# Antibody substitutions against 4-carboxymuconolactone decarboxylase

The target, 4-carboxymuconolactone decarboxylase from Pseudomonadota: MKSGNELTEYGRTIMEKLEPGLADAVSARLGELDADLPRLITDYAFGAVVGRPGIDLKTREMLTVASLITLGHAQPQLELHMRCAMNVGVTKEELLEIVIQMAIYAGVPACMNAITAYRAALAQSQARQ

The starting antibody Fv: VH: QVQLQQSGPGLVKPSQTLSLTCTVAGGSNKNAIDQYSWIRQPAGKGLEWIGRILDPRSISYNPSLKSRVTISVDTSKNQFSLRLSSVTAEDTAVYYCARIQIIRDGKIYIKEVWGKGTTVTVSS VL: AIRMTQSPSSLSASVGDRVTITCQASQDIGSGLNWYQQKPGKAPKLLIYVADRLETGVPSRFSGSGFGTDFTFTISSLQPEDIATYYCQQSQSYPLTFGQGTKLEIK

Structure prediction before any mutation:
């Protein structure tokens, strides 16, 4: 894993591709609590993992959405990543297909929560336009 | 070798809209993420960042200019553009475009290329 | 907006001298600082990004250091072609902001 200053800049760039302003929001919110805390998001999650070139961002966001639906208790992150998915080329139709598929593998209650996040993400994406 | 070709008028009347275009020739890299910036410099003074575009959904503007500025990109022509409305003499400057690449191909590094600049004078 | 303060505003030095320019940010910017060289009549050129990494093709006599609010740019042995104005620029938070510049001349 590459370390240091370049990884942070790369992670911030990935975050900006996923959602404009995300890198700054994470830095502002988490940096107030601890100067190193934003690095867990920027450097590790986005720079080191999500930014790996082996799978494109569209595919990564589809996998992330499915994982968050299954996790079940990270509703704000699910809404965020549904927006991120659409920002990198996942259609709203494809996103709904993911939600429907998770009724089988994560159960109907998780699917219903995902539908709530899906409606919120669509509204939020349209408001940003 | 990458080149940025700037175009646009050098003289603009007050209250009109300044419109500049920057065309990127060469230098594509599939392992890179490209960002495009506009920067200006009044004669004998420092540099002022105008804004940056990553893609049409990710644009940042200097708040001091945000009500008057638009940056756009046309990927079919490898062009990005600056429009600054309601100009005054205070907008007289050299205007630069720049492309910033962040590249991940075994290691992470940055390459940055600037256009030669366009001198814009706002005068009656 | 994050204010960037450079010192000194101008400086004269002889060929072979070690030259140091400092840049101070009004708030913590981590390692998010770049250094640019602008020769008279030319566009700025990136020399150093993320505080201490040289861009490709930049001579090794140039270096940068710092973290947080205090940053240093050094030319280890000044050469005649280094006559320029040098700018720091924070890249941590938008709007991106530049220092006021340091004009470097050869004695």
């Amino acid at each position: 894993m590459k370390s240091g200053n370049e990884l942070t800049e790369y992670g911030r760039t990935i975050m900006e591709k996923l959602e404009p302003g995300l890198a700054d929001a994470v830095s502002a919110r988490l940096g107030e609590l601890d100067a190193d805390l934003p690095r867990l998001i920027t450097d590790y999650a986005f720079g080191a993992v999500v930014g790996r070139p082996g799978i494109d961002l569209k595919t990564r966001e589809m996998l992330t959405v499915a994982s968050l639906i299954t996790l079940g208790h990270a509703q704000p992150q699910l809404e965020l990543h549904m927006r991120c998915a659409m920002n990198v080329g996942v259609t709203k139709e494809e996103l709904l297909e993911i939600v429907i598929q998770m009724a089988i593998y994560a159960g109907v209650p998780a699917c219903m929560n995902a539908i709530t996040a899906y409606r919120a993400a669509l509204a939020q994406s349209q408001a940003r336009q | 070798q990458v080149q940025l070709q700037q175009s646009g008028p050098g003289l603009v009347k007050p209250s009109q809209t300044l419109s500049l275009t920057c065309t990127v020739a060469g230098g594509s890299n599939k392992n890179a993420i490209d960002q495009y910036s506009w920067i200006r410099q009044p004669a004998g003074k420092g540099l002022e960042w105008i804004g940056r575009i990553l893609d049409p959904r990710s644009i940042s503007y200097n708040p001091s200019l945000k009500s008057r500025v638009t940056i756009s990109v046309d990927t079919s022509k490898n062009q990005f553009s600056l429009r600054l409305s309601s100009v005054t003499a205070e907008d007289t400057a050299v205007y630069y475009c720049a492309r910033i690449q962040i590249i991940r191909d075994g290691k992470i590094y940055i390459k940055e290329v600037w256009g030669k600049g366009t001198t814009v004078t706002v005068s009656s | 907006a994050i204010r960037m303060t450079q010192s000194p505003s101008s400086l004269s030095a002889s060929v072979g001298d070690r030259v140091t320019i400092t840049c101070q940010a009004s708030q913590d910017i981590g390692s998010g600082l770049n250094w640019y060289q602008q020769k008279p009549g030319k566009a700025p050129k990136l020399l150093i990004y993320v505080a201490d990494r040289l861009e490709t093709g930049v001579p090794s006599r140039f270096s940068g250091s710092g973290f947080g609010t205090d940053f240093t740019f050094t030319i280890s042995s000044l050469q005649p072609e280094d006559i320029a104005t040098y700018y720091c620029q924070q890249s941590q938070s938008y709007p991106l902001t530049f220092g006021q510049g340091t004009k470097l001349e050869i004695k």

The site centres on a helical stretch of the target from Asn5 to Lys17, with outlying contacts at Pro20, Gly47, Arg52 and Asn87. Antibody residues are marked VH or VL and numbered sequentially along each chain; unmarked residues are the target's. Every structure and change in binding here is computed, not measured. Each mutant is compared with its parent, the best design so far.

1. What does VH I100R do to binding? VH Ile100, in CDR-H3, has no steady hold on the target. The substitution is predicted to strengthen binding. The arginine forms a salt bridge with Glu9, and hydrogen bonds appear from VH Gln35 to Thr13 and VH Ser60 to Glu16. A long, positive side chain probably reaches an acid that isoleucine cannot use. This mutant becomes the parent.

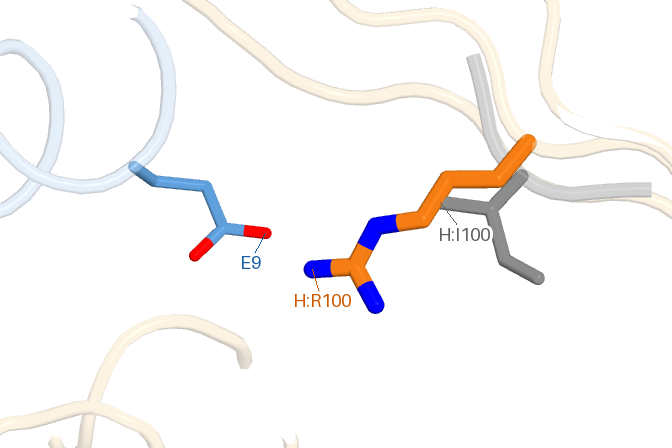
VH I100R beside Glu9, with the old side chain gray, the new one orange and target residues blue. Dashes in these pictures mark polar contacts in a single prediction; the text goes by what most predictions agree on, which may be fewer bonds.

2. Up, down or flat: where does VH I33E/S58Y take binding? VH Ile33, in CDR-H1, rests against Thr13, Ile14 and Lys17, while VH Ser58, in CDR-H2, hydrogen-bonds to the backbone of Glu16 and Lys17. Far down, the prediction says. No reliable bound arrangement emerges, so there are no new contacts to read. Burying a charge or crowding the backbone with a ring could each be responsible. The parent stays.

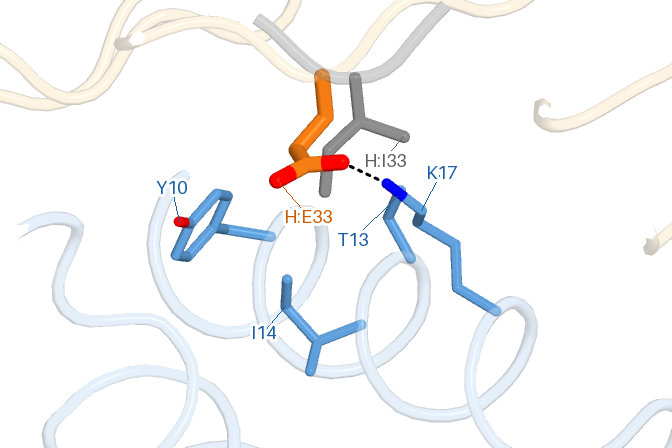
VH I33E with Tyr10, Thr13, Ile14 and Lys17.

3. Does VH I102L/VL G32L damage binding? VH Ile102, in CDR-H3, lies against Glu9, Tyr10 and Thr13; VL Gly32, in CDR-L1, makes no lasting contact. It doesn't; predicted binding improves. VH Leu102 keeps the same partners, and VL Leu32 now meets Thr8, Glu9 and Arg12. Filling the space beside glycine is a plausible reason, though neither substitution is tested alone. Both carry forward.

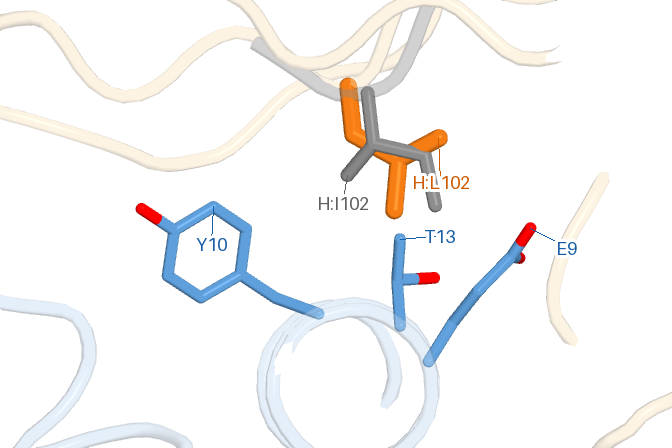
VH I102L with Glu9, Tyr10 and Thr13.

4. Should we prioritize VL S31D/L32G? In CDR-L1, VL Ser31 sits against Asn5, and VL Leu32 covers Thr8, Glu9 and Arg12. No; computed binding falls, and we keep the parent. The aspartate still touches Asn5, but glycine gives up the leucine's contacts, and VL Val50 loses Glu9. That supports a role for leucine's packing, although the added charge may also cost something.

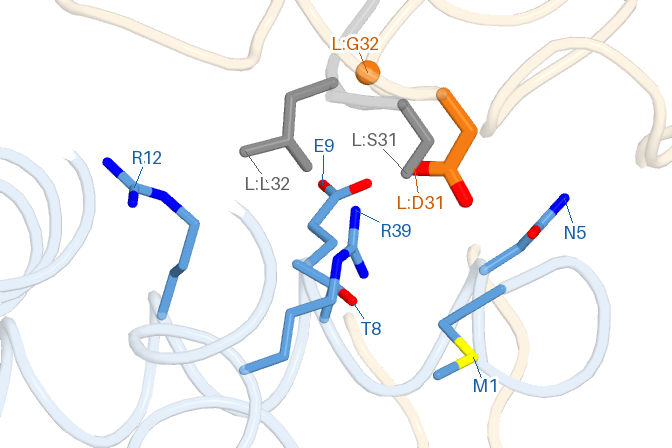
VL S31D/L32G with Met1, Asn5, Thr8, Glu9, Arg12 and Arg39.

5. Would VH I33D/I108V be predicted to bind more weakly or more strongly than the parent? VH Ile33 now touches Tyr10, Thr13, Ile14 and Lys17, and VH Ile108, in CDR-H3, touches Glu6, Leu7 and Tyr10. Far more weakly, by prediction, so neither substitution is kept. The complex cannot be modelled with confidence. Both mutants with an acid at VH 33 fare badly, suggesting that this largely nonpolar patch resists charge, but each carries a second substitution.

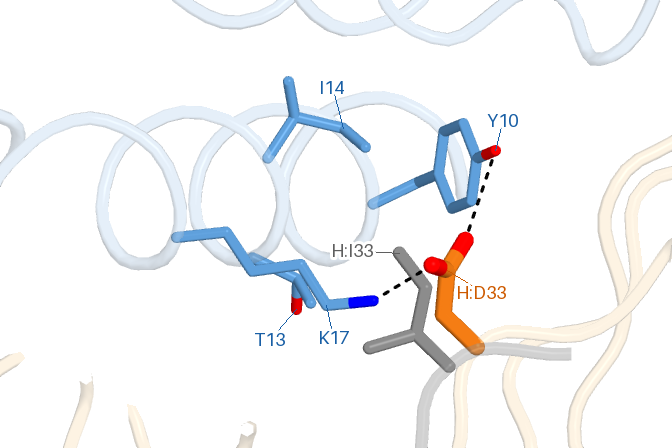
VH I33D with Tyr10, Thr13, Ile14 and Lys17.

6. What happens to binding with VH R104Q/VL Y49R? VH Arg104, in CDR-H3, packs against Tyr10, Pro53 and the like-charged Arg52, and hydrogen-bonds to the backbone of Gly47 and Ala48. Framework residue VL Tyr49 only grazes Glu6. Predicted binding weakens, and the parent stands. The glutamine retains only Tyr10. VL Arg49 gains a salt bridge with Glu6, but VL Val50 loses its hold on Glu9 and its backbone hydrogen bond to Asn5. The new bridge apparently cannot repay the losses on both chains.

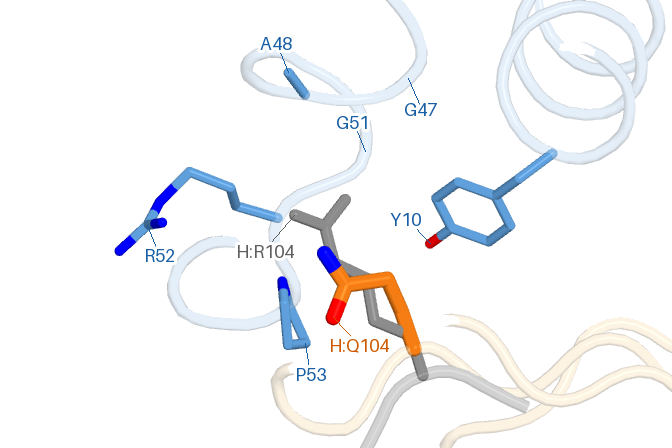
VH R104Q with Tyr10, Gly47, Ala48, Gly51, Arg52 and Pro53.

7. Is binding up, down or flat with VL R53K? VL Arg53, in CDR-L2, leans on Glu6 and forms a salt bridge with it. Flat, as modelled. The lysine hardly reaches Glu6, so that bridge seems to contribute little, or a nearby positive charge may suffice. The parent is unchanged.

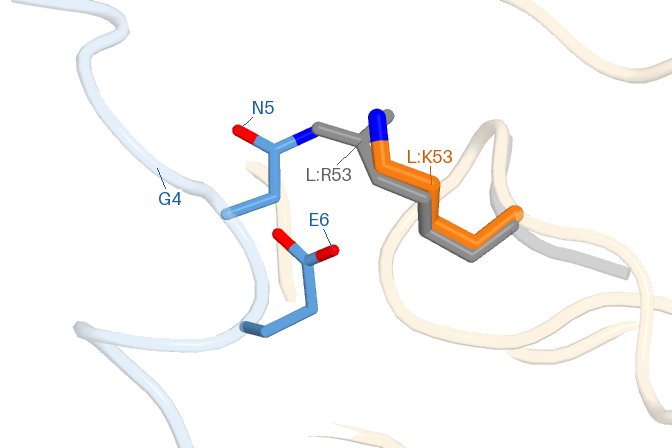
VL R53K with Gly4, Asn5 and Glu6.

8. Does binding suffer with VL G30D/Q92Y? VL Gly30, in CDR-L1, just brushes Arg39; VL Gln92, in CDR-L3, hydrogen-bonds to Ser27 and, through the backbone, to Arg12. It doesn't; binding is predicted to improve. The aspartate forms a salt bridge with Arg39, while the tyrosine keeps both hydrogen bonds and adds packing against Arg12. VL Ser93 also gains a hydrogen bond to Asp24, though a few contacts elsewhere lapse. Charge pairing and the ring's broad surface may both help, and the pair enters the parent.

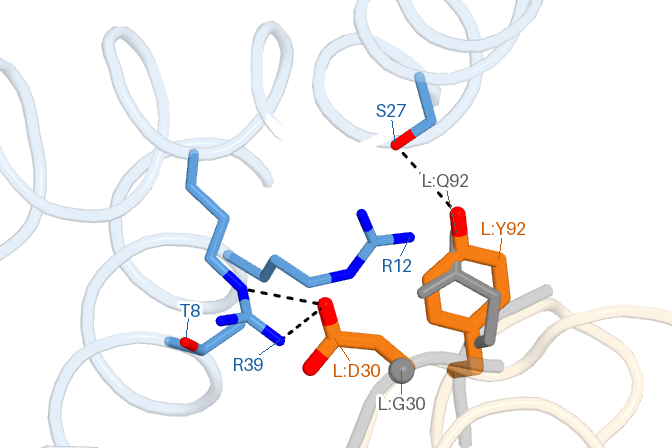
VL G30D/Q92Y with Thr8, Arg12, Ser27 and Arg39.

9. Does VH I59T deserve priority? VH Ile59, in CDR-H2, has no consistent target contact. Not particularly; predicted binding is about the same. The threonine scarcely touches Pro20, and gains and losses among its neighbours appear to cancel. We leave it out.

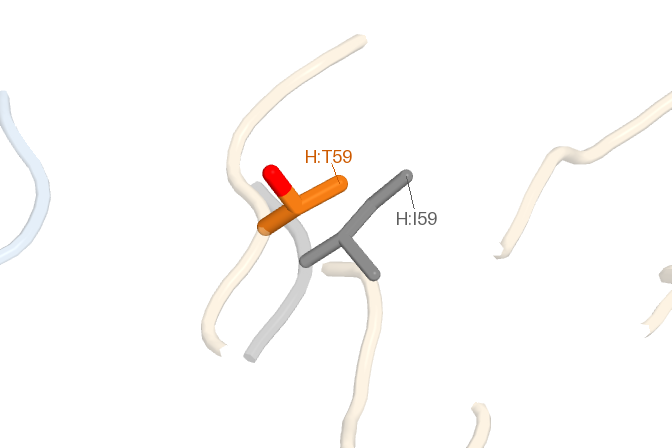
VH I59T, with no target residue close enough to draw.

10. Would VH R104Y/VL D52N be expected to bind more weakly or more strongly? VH Arg104 packs against Tyr10, Ala48, Arg52 and Pro53 and bonds to the backbone of Gly47 and Ala48. VL Asp52, in CDR-L2, only skims Asn5. Probably neither; the predictions are roughly equal, and the parent remains. The tyrosine loses the hydrogen bonds but covers Tyr10, Gly51, Arg52 and Pro53, while the asparagine stays marginal. Ring packing and relief from charge repulsion may offset the lost bonds.

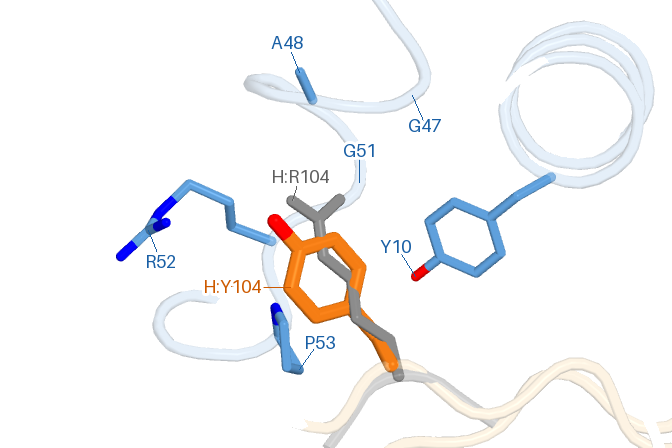
VH R104Y with Tyr10, Gly47, Ala48, Gly51, Arg52 and Pro53.

11. What does VH R57N/R104Y do to binding? VH Arg57, in CDR-H2, hydrogen-bonds to the Met86 backbone and rests on Asn87; VH Arg104 spans Tyr10 and the surface from Gly47 to Pro53. Nothing notable; computed binding holds steady. The asparagine bonds to the Asn87 backbone instead, and the tyrosine packs against Tyr10, Arg52 and Pro53. Each seems an adequate stand-in, but neither is adopted.

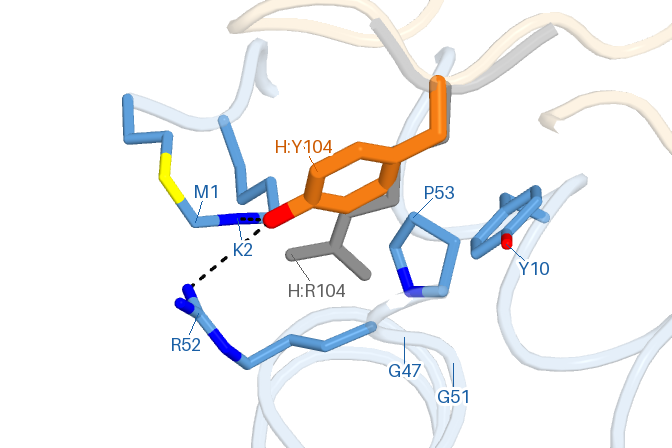
VH R104Y with Met1, Lys2, Tyr10, Gly47, Gly51, Arg52 and Pro53.

12. Up, down or flat for VH R57S/VL L32F? VH Arg57 contacts Met86 and Asn87, and VL Leu32, in this parent, packs against Glu9. Sharply down, by prediction, so we discard both. The serine bonds to the Asn87 backbone, as asparagine does. The phenylalanine touches Thr8, Glu9 and Arg12, but the hydrogen bonds from VL Tyr92 to Ser27 and VL Ser93 to Asp24 vanish. An oversized ring may be displacing the light chain, although the serine cannot be cleared of blame.

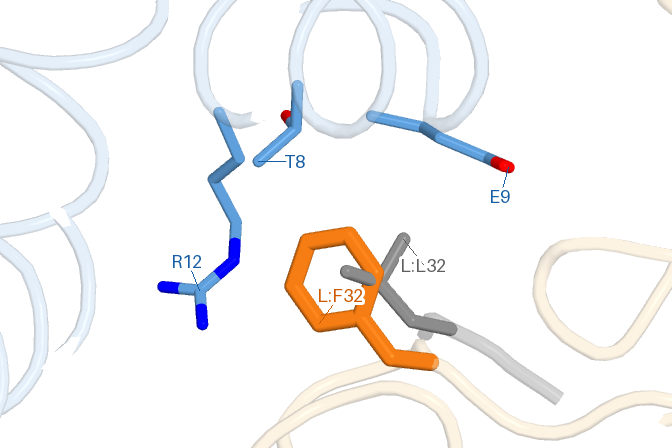
VL L32F with Thr8, Glu9 and Arg12.

13. Does VH R104Y alone harm binding? The arginine again starts with its backbone bonds to Gly47 and Ala48 and its packing from Tyr10 to Pro53. It doesn't; modelled binding is stable. The tyrosine lies against Tyr10, Gly51, Arg52 and Pro53, and VH Asn31 picks up Pro53. Those hydrogen bonds therefore look replaceable, provided a large side chain covers this surface. The parent keeps arginine.

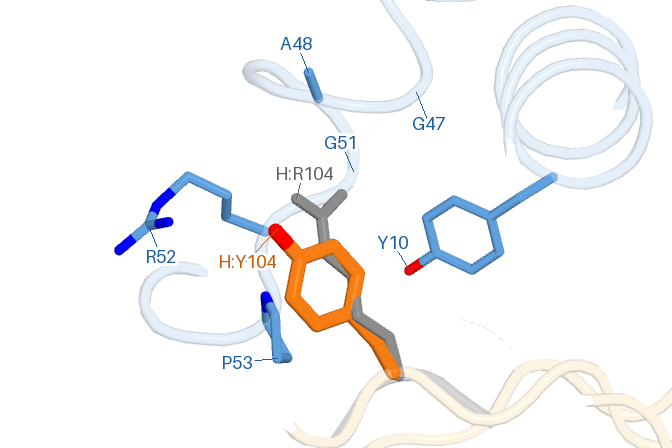
VH R104Y with Tyr10, Gly47, Ala48, Gly51, Arg52 and Pro53.

14. Should VH L54E/R100N go to the front of the queue? VH Leu54, in CDR-H2, lies along Glu16 and Lys17, and VH Arg100 pairs with Glu9. No; predicted binding falls steeply, and the parent holds. The glutamate forms a salt bridge with Lys17, but the asparagine loses Glu9, and the bridge from VH Arg52 to Glu16 also breaks. Removing an arginine that helps on its own probably matters, and placing an acid near Glu16 may add to the cost.

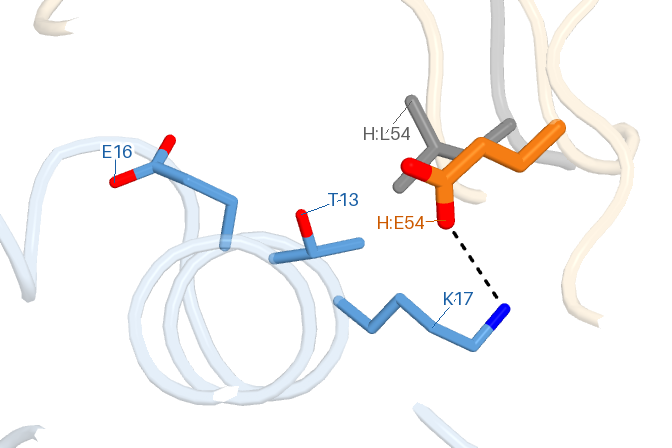
VH L54E with Thr13, Glu16 and Lys17.

15. With VH R57N alone, would predicted binding be weaker or stronger than the parent's? The arginine bonds to the Met86 backbone and packs against Asn87. Probably neither; computed binding is about equal. The asparagine moves the hydrogen bond to the Asn87 backbone, suggesting that this position needs neither arginine's length nor its charge. It is not carried forward.

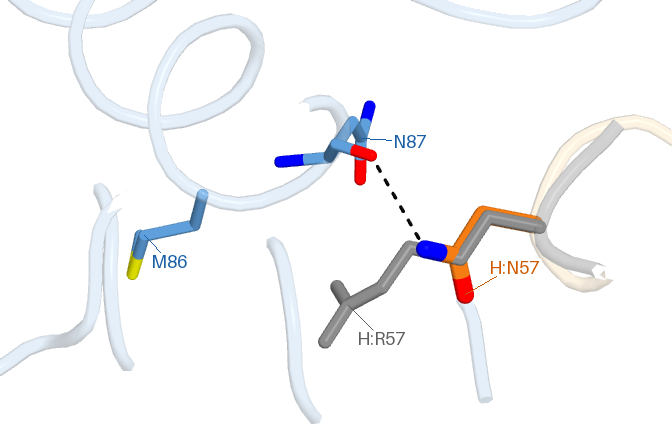
VH R57N with Met86 and Asn87.

16. What does VL Y92E do to binding? VL Tyr92 packs against Arg12, makes a backbone hydrogen bond to it, and also bonds to Ser27. The substitution is predicted to weaken binding, so tyrosine stays. The glutamate keeps the backbone bond and gains a salt bridge with Arg12, but loses the packing and the Ser27 bond. VL Ser93 also lets go of Asp24. An exposed charge pair seems worth less here than the ring and its hydroxyl.

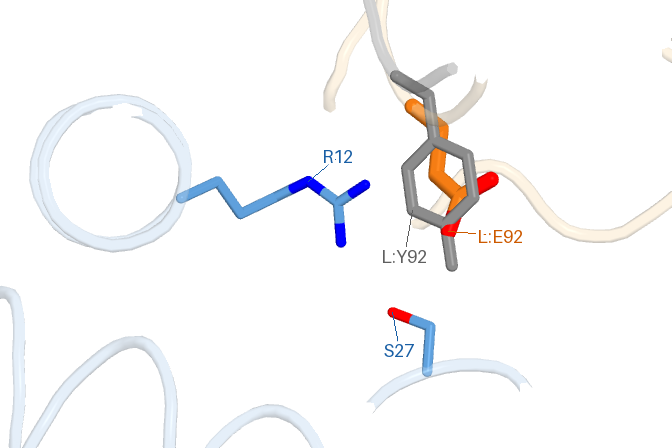
VL Y92E with Arg12 and Ser27.

The best design is mutant 8, carrying VH I100R/I102L and VL G30D/G32L/Q92Y. It is predicted to bind far better than the starting antibody, with moderate confidence in the modelled interface.

Its sequence: VH: QVQLQQSGPGLVKPSQTLSLTCTVAGGSNKNAIDQYSWIRQPAGKGLEWIGRILDPRSISYNPSLKSRVTISVDTSKNQFSLRLSSVTAEDTAVYYCARRQLIRDGKIYIKEVWGKGTTVTVSS VL: AIRMTQSPSSLSASVGDRVTITCQASQDIDSLLNWYQQKPGKAPKLLIYVADRLETGVPSRFSGSGFGTDFTFTISSLQPEDIATYYCQQSYSYPLTFGQGTKLEIK

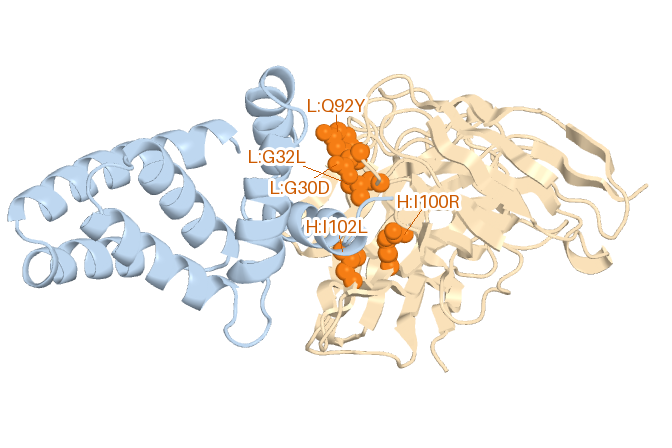
The whole final complex, with the target pale blue, the antibody pale orange and side chains that differ from the start as orange spheres.

So what does this target want? The predictions favor arginine at VH 100, facing Glu9, and nonpolar side chains at VH 33, 102 and 108 along the helix from Leu7 to Ile14, with leucine at VH 54 beside Glu16 and Lys17. On the light chain they favor leucine at VL 32, tyrosine at VL 92 against Arg12 and Ser27, and aspartate at VL 30 opposite Arg39, although these gains all come from paired substitutions. There is latitude at VH 104 for arginine or tyrosine, at VH 57 for arginine or asparagine, and at VL 53 for arginine or lysine.

The predictions argue against glutamate at VL 92 and, less directly, against acids at VH 33 or 54, glutamine at VH 104, and glycine or phenylalanine at VL 32. New salt bridges accompany predicted gains where a position had little contact to lose, and predicted losses where established packing is given up.